# A nanobody against an HPr domain-containing protein

The target was an HPr domain-containing protein from Paenibacillaceae, possibly represented here by a single domain. Its site comprised a helix bearing both aliphatic and acidic side chains, together with neighbouring loops and strands.

Target sequence: MSGIGTKEIIDINRTASGFESSIVLHAGGRCIDVKSILGLTVTLVRDECYTLEIHGPDEVDAAVALLDAFAAAGLRVRMK

Starting nanobody (VHH): EVQLVESGGGLVQAGGSLRLSCVASGITLSDHAMAWYRQPPGNERDWVATITSRGTKPADSVKGRFTVSRDNAKNTLYLQMNSLEPEDTATYYCWDYDEFIWGQGTLVTVSS

This is the structural model for those sequences.
């Protein structure tokens, strides 16, 4: 039972959707738009380390917010 | 084994300055997002500042007074604290978003 709950996925998606920057999650060989709720639902699994790639005019604010949102969901992340 | 070791804490007068260090081992610090947190006596741990490959962001309560930086050659994270106030008294911790680990903490006491 290592899935991420719906609340955590929604919180991550809503956080990302509040920023202008492009927010992409790398999981293994896959590349997922964090602003896509469907993509998140099928990708996030506990105990996998993810890489966030964030580019845009508000990228620093977005990075901090997403790092916090992932940490709150118990998900380990690196930044690209 | 991944370890984070904070140092540089101590007693300082209000209005003074102090630089904290967090030495990382077992990781390449520049590949990780890192943060400083603090825990005032009898209170919860509060976010102080975060550093990523894209930049840094301080909490509003310390903006303009505290600066987070790192020295990749020394694998060390820094927190420069200026214009210290008694409410900055806390144990300061560094945090690794990738490893989900804390250091042991370093105590900063600001006297009035």
């Amino acid at each position: 039972m290592s899935g991420i709950g719906t609340k955590e996925i929604i919180d991550i998606n809503r956080t990302a959707s509040g920023f202008e920057s492009s927010i992409v999650l790398h999981a293994g060989g896959r590349c997922i738009d964090v602003k896509s709720i469907l993509g998140l639902t099928v990708t996030l699994v506990r105990d996998e380390c993810y890489t966030l790639e964030i580019h845009g005019p508000d990228e620093v604010d977005a990075a901090v917010a997403l790092l916090d949102a992932f940490a709150a969901a118990g998900l380990r992340v690196r930044m690209k | 084994e991944v370890q984070l070791v904070e140092s540089g804490g101590g007693l300082v007068q209000a209005g003074g300055s102090l630089r904290l260090s967090c030495v990382a081992s077992g990781i390449t610090l520049s590949d990780h997002a890192m943060a400083w947190y603090r825990q005032p006596p009898g209170n919860e741990r509060d976010w102080v500042a975060t550093i990523t490959s894209r930049g840094t962001k301080p909490a509003d309560s310390v903006k303009g007074r505290f600066t987070v930086s790192r020295d990749n050659a020394k694998n060390t994270l820094y927190l420069q604290m200026n214009s210290l106030e008694p409410e900055d008294t806390a144990t300061y911790y560094c945090w690794d978003y990738d490893e989900f680990i804390w250091g042991q903490g370093t105590l900063v006491t600001v006297s009035s």

All structures and effects on binding were computed rather than measured. Numbering is sequential along each chain and follows no antibody scheme. Each round introduced mutations into the template, the best nanobody so far.

## Round 1: T52I/R54E/E99L

In the binder's CDR2, Thr52 grazed the target, while Arg54 hydrogen-bonded to target His55 and lay against Glu59. In CDR3, Glu99 formed a salt bridge with target Arg76. Predicted binding was about the same after T52I/R54E/E99L, and the template was kept. The new residues made only glancing contacts, so either the lost polar bonds mattered little or opposing effects cancelled.

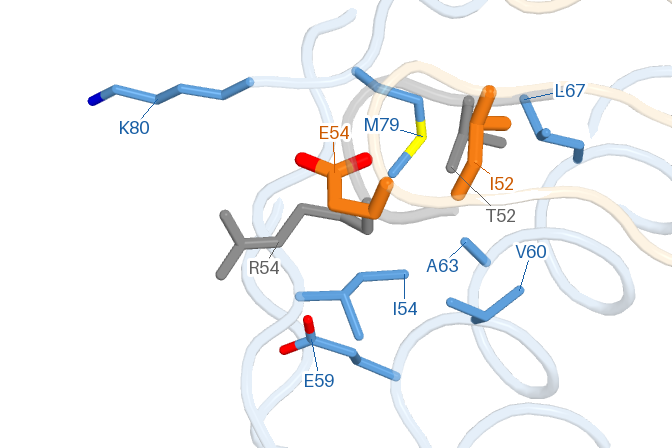
R54E and T52I near target Glu59, Val60 and Ala63, with old side chains gray, new ones orange and target residues blue. Throughout, dashed lines are the polar contacts of just the one model drawn; only those that persist from model to model count as bonds in the text.

## Round 2: S53K/D98W/F100G

Binder Ser53 skimmed target Met79 and Lys80. In CDR3, Asp98 paired with target Arg76 and Arg78, and Phe100 covered target Ala71, Gly74, Leu75 and Arg76. The triple mutation weakened predicted binding. Trp98 rested on target Cys49, Val77 and Arg78, but Lys53 and Gly100 found no lasting partner. Uncovering the Ala71 patch was one plausible cause.

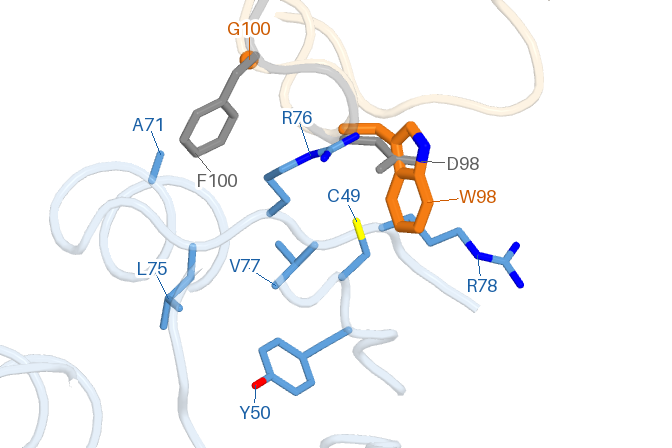
D98W and F100G near target Cys49, Ala71, Arg76 and Arg78.

## Round 3: A33S/D98N/F100L

Ala33 in CDR1 touched target Leu67, while binder Asp98 engaged the target arginines and Phe100 covered the Ala71 patch. With A33S/D98N/F100L, predicted binding was stronger, and this variant became the template.

The replacements preserved the packing, although Asn98 formed no salt bridges. Elsewhere, framework Tyr37 gained a hydrogen bond to target Asp68, and binder Lys57 and Tyr97 settled against target Asp61 and Asp68, respectively. A closer fit along the helix may have helped, but no single mutation could be credited.

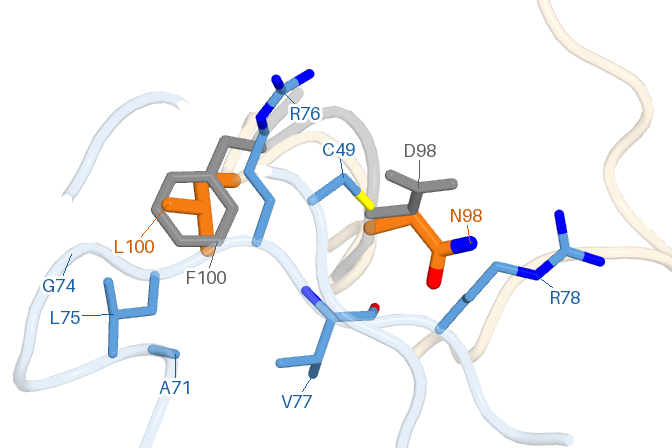
F100L and D98N near target Ala71, Leu75, Arg76 and Arg78.

## Round 4: T50E

Thr50 in CDR2 sat against target Val64. Glutamate here made predicted binding much weaker, and no reliable binding arrangement emerged. A longer, charged side chain was probably hard to accommodate against a nonpolar residue on an already acidic helix.

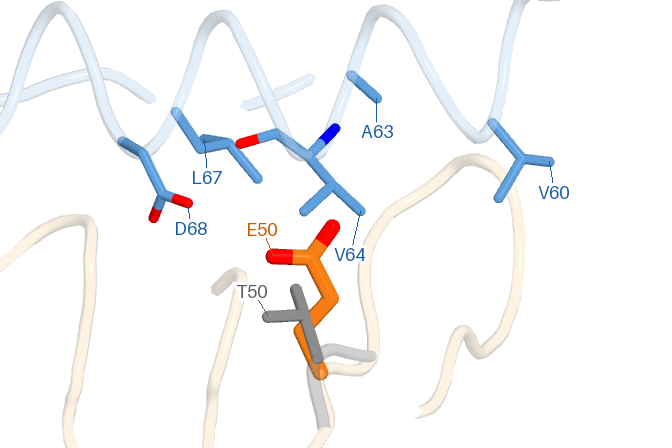
T50E overlaid on the template's pose, near target Val64, Leu67 and Asp68.

## Round 5: S53T/G55T/L100V

Binder Ser53 and Gly55 lightly brushed the target, whereas Leu100 spanned the patch from target Ala71 to Arg76. The combined mutations left predicted binding far weaker. Thr53 remained peripheral and Thr55 met target Val60, but Val100 held only target Arg76, and binder Arg54 lost its bond to target His55. Either the shorter reach of valine or a disturbed CDR2 could have contributed.

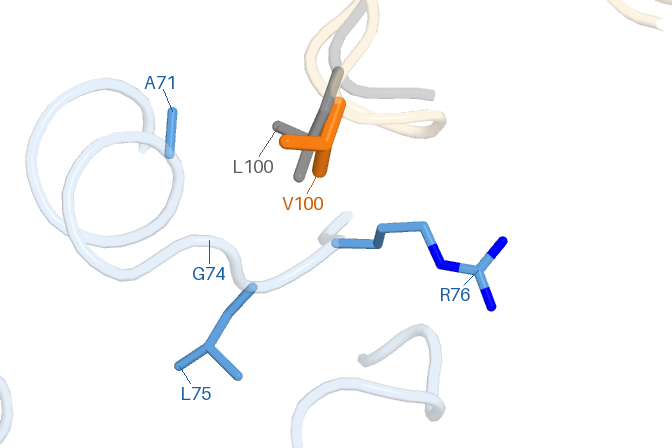
L100V near target Ala71, Gly74, Leu75 and Arg76.

## Round 6: G55P

Binder Gly55 lay just within reach of target Val60. Predicted binding weakened with proline in its place. Pro55 was equally marginal, and binder Lys57 gained contact with target Val60, so the contacts did not explain the result. Proline may have restricted a backbone shape that glycine allowed.

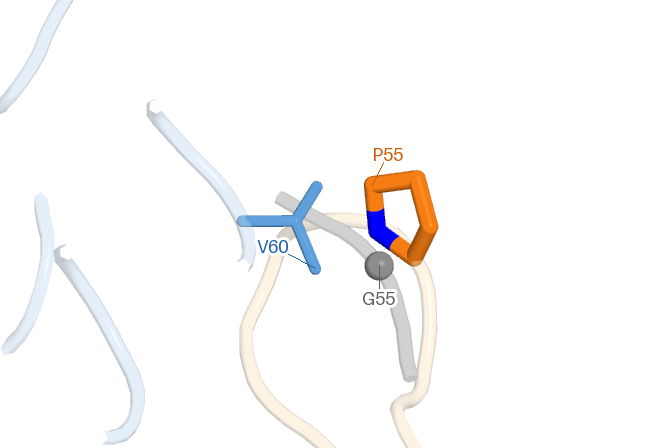
G55P beside target Val60.

## Round 7: Y97R

Tyr97 in CDR3 lay across target Leu67, Asp68 and Ala71 and hydrogen-bonded to Asp68. Much weaker predicted binding followed its mutation to arginine, and the nanobody could not be placed with confidence. Although arginine can pair with aspartate, it presumably could not replace a broad aromatic ring on the helix.

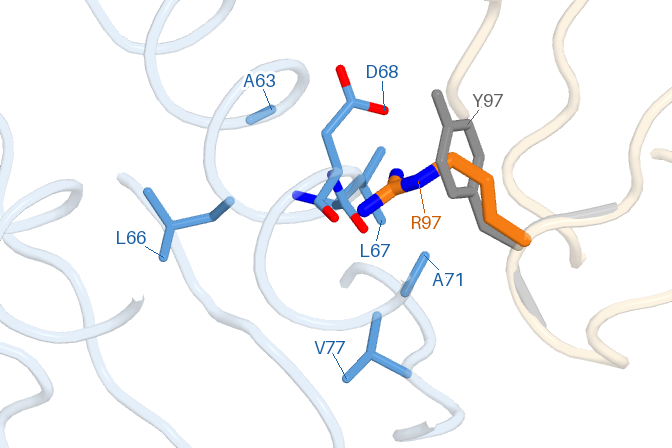
Y97R overlaid on the template's pose, near target Leu67, Asp68 and Ala71.

## Round 8: S33T/K57R/L100Y

Binder Ser33 touched target Leu67, and Leu100 occupied the Ala71 patch. Lys57 in CDR2 lay on target Val64 and formed a salt bridge with Asp61. Predicted binding was far weaker for S33T/K57R/L100Y.

The nanobody shifted. Arg57 kept the salt bridge, but Thr33 moved to target Met79, and Tyr100 to target Cys49 and Arg76 through Arg78. Hydrogen bonds from binder Tyr37 and Arg54 disappeared. The added bulk may have been incompatible with the earlier fit.

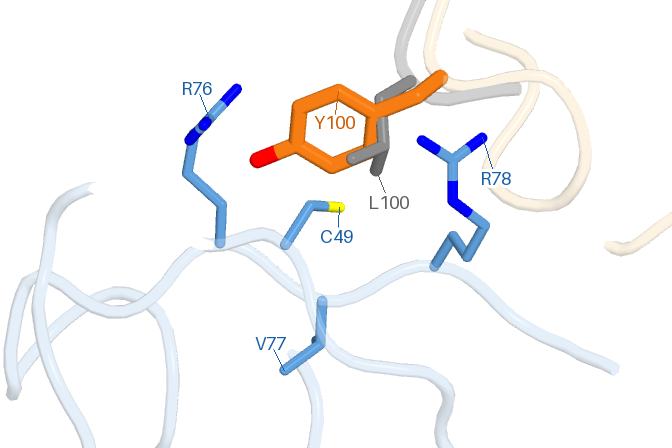
L100Y near target Cys49, Arg76, Val77 and Arg78, with the template overlaid on the new pose.

## Round 9: K57S

This mutation replaced only binder Lys57, the partner of target Asp61 and Val64. The serine variant had weaker predicted binding. Its short side chain scarcely reached the helix, suggesting that lysine's charge, its long aliphatic stem or both had been useful.

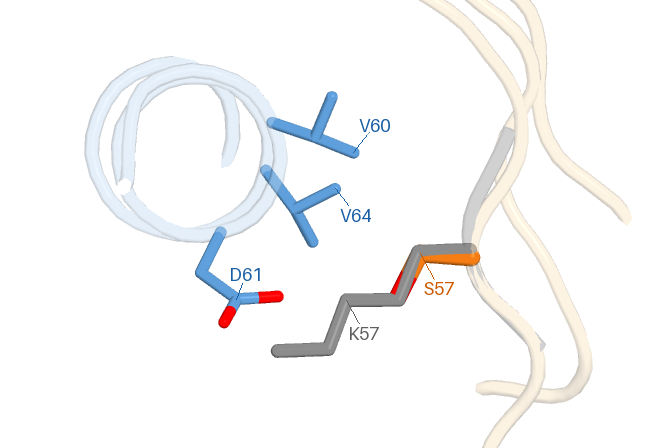
K57S near target Val60, Asp61 and Val64.

## Round 10: L100G

Binder Leu100 contacted target Ala71, Gly74, Leu75 and Arg76. Removing its side chain greatly weakened predicted binding. Gly100 merely grazed target Arg76, and binder Tyr97 lost its packing against target Asp68. Leucine thus appeared both to cover its own patch and to support the nearby tyrosine.

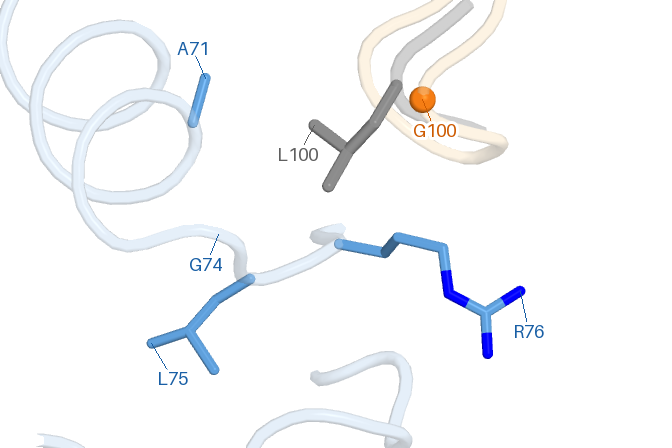
L100G near target Ala71, Gly74, Leu75 and Arg76.

## Round 11: L100V

The same binder leucine, spanning target Ala71 and the adjoining loop, was changed to valine. Predicted binding became much weaker. Val100 retained only target Arg76, while binder Tyr97 lost its hold on target Asp68 and Ala71. Hydrophobicity without leucine's reach seemed insufficient, and this mutation alone could have accounted for round 5.

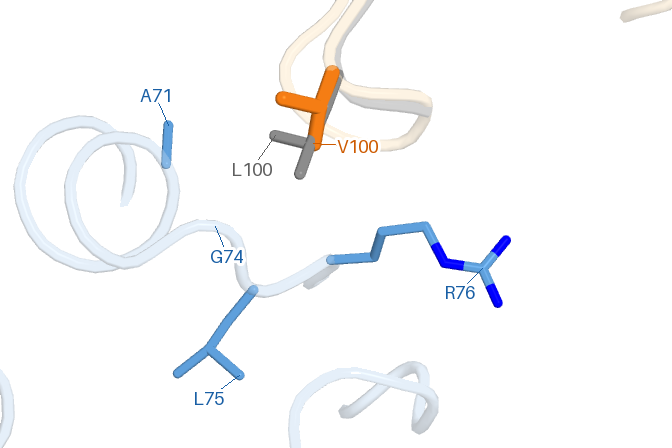
L100V beside target Ala71 and the Gly74 to Arg76 loop.

## Round 12: T52I

Binder Thr52 made only faint contact with target Ala63 and Leu67. Isoleucine strengthened predicted binding and was carried forward in the template. Ile52 nestled against target Val60, probably extending the nonpolar interface. In round 1, the accompanying mutations may have masked this benefit, although the template also differed.

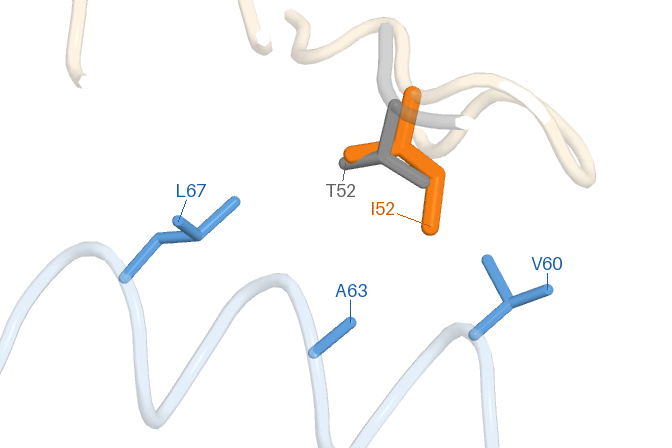
T52I near target Val60, Ala63 and Leu67.

## Round 13: N98D

Binder Asn98, resting against target Arg78, was returned to aspartate. Predicted binding was essentially unchanged, so the template kept asparagine. Asp98 formed a salt bridge with target Arg78, and binder His32 regained a hydrogen bond to that arginine. The cost of stripping water from the charges may have offset these gains.

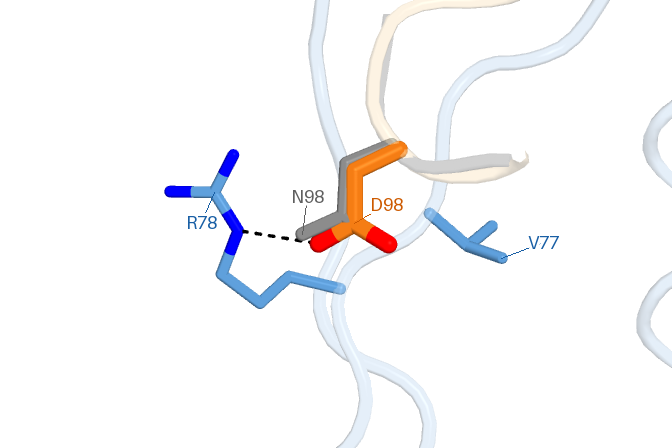
N98D near target Val77 and Arg78.

## Round 14: K57I/Y97I/E99A

Binder Lys57, Tyr97 and Glu99 made polar bonds to target Asp61, Asp68 and Arg76, respectively. Aliphatic replacements at all three positions gave far weaker predicted binding. The modelled complex was too uncertain for contacts to be assigned. Losing charge pairing along with the aromatic ring was a likely cause, but the effects could not be separated.

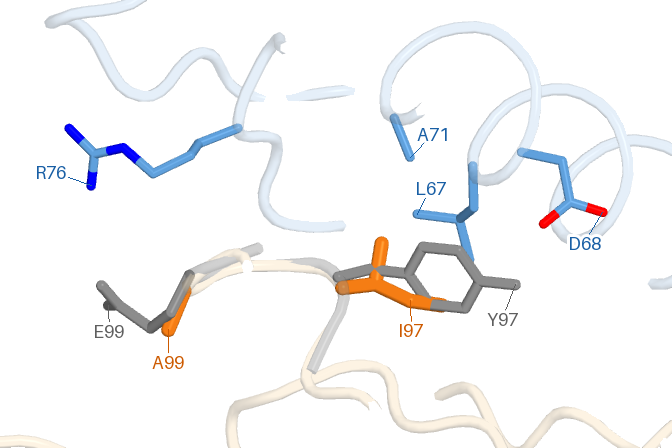
Y97I and E99A overlaid on the template's pose, near target Leu67, Asp68, Ala71 and Arg76.

## Round 15: I52V

Binder Ile52 leaned on target Val60. Shortening it to valine left predicted binding about level, and isoleucine stayed. Val52 contacted target Ala63 instead, suggesting that either branched hydrophobe could find a partner on this part of the helix.

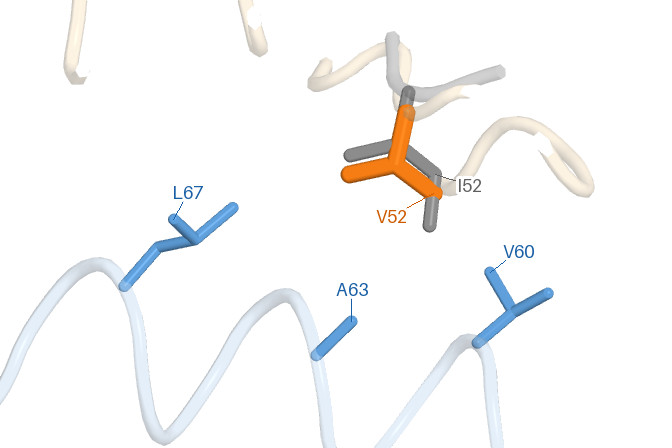
I52V near target Val60, Ala63 and Leu67.

## Round 16: K57G/Y97V/L100H

Binder Lys57, Tyr97 and Leu100 together covered a stretch from target Asp61 to Arg76. Predicted binding was much weaker once all three were mutated. Gly57 hardly reached target Val64, Val97 kept only target Leu67, and His100 only target Ala71 and Gly74. Binder Ser33 and Arg54 also lost contacts, consistent with a general loosening of the interface.

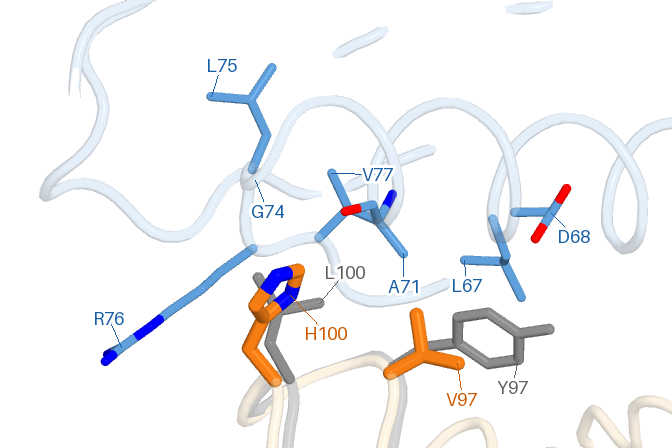
L100H and Y97V near target Leu67, Asp68, Ala71 and Gly74.

## Round 17: S33A/N98D/L100F

Binder Ser33, Asn98 and Leu100 touched target Leu67, Arg78 and the Ala71 patch, respectively. Restoring the starting residues weakened predicted binding. Packing partners were unchanged, and Asp98 added polar bonds to target Arg76 and Arg78, so the contacts offered no clear explanation. Since N98D alone had been neutral, position 33, position 100 or the combination was probably responsible.

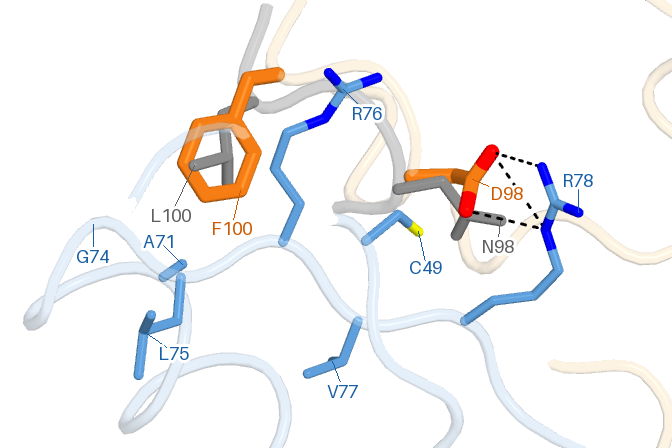
L100F and N98D near target Ala71, Leu75, Arg76 and Arg78.

## What the target wants from a binder

The best design was the template from round 12, carrying A33S/T52I/D98N/F100L. Its predicted binding was far stronger than that of the starting nanobody, and its interface was modelled with confidence.

Final sequence: EVQLVESGGGLVQAGGSLRLSCVASGITLSDHSMAWYRQPPGNERDWVATIISRGTKPADSVKGRFTVSRDNAKNTLYLQMNSLEPEDTATYYCWDYNELIWGQGTLVTVSS

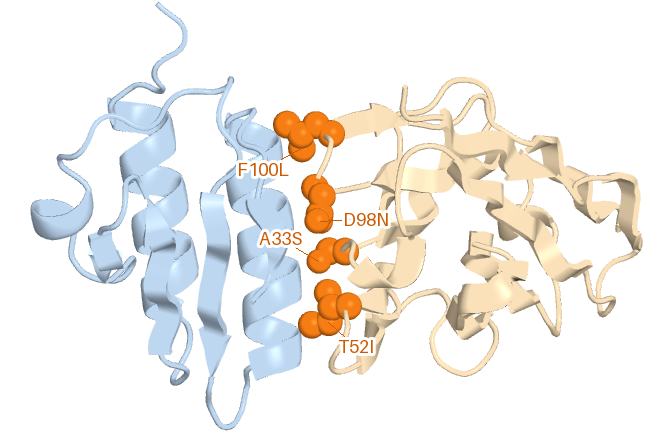
The final complex, with the target pale blue, the binder pale orange and side chains that differ from the start as orange spheres.

The predictions favored a binder anchored by Tyr97 and Leu100: an aromatic hydrogen-bond donor over target Leu67, Asp68 and Ala71, and an aliphatic side chain long enough to span Ala71 and the adjoining loop. In CDR2, they favored compact, uncharged Thr50 against target Val64, isoleucine or valine at 52 near target Val60 and Ala63, and long, positive Lys57 opposite target Asp61. Position 98 accepted asparagine or aspartate.

Binder Ser33, Arg54 and Glu99 also made contacts but were never varied alone. Framework Tyr37 and Trp47, which met target Asp68 and Val64, went untested.

The predictions argued against glutamate at binder position 50, proline at 55, arginine at 97 and shorter side chains at 57 or 100. Overall, they favored close packing along the helix and its adjoining loop, whereas an extra salt bridge to target Arg78 brought no evident gain.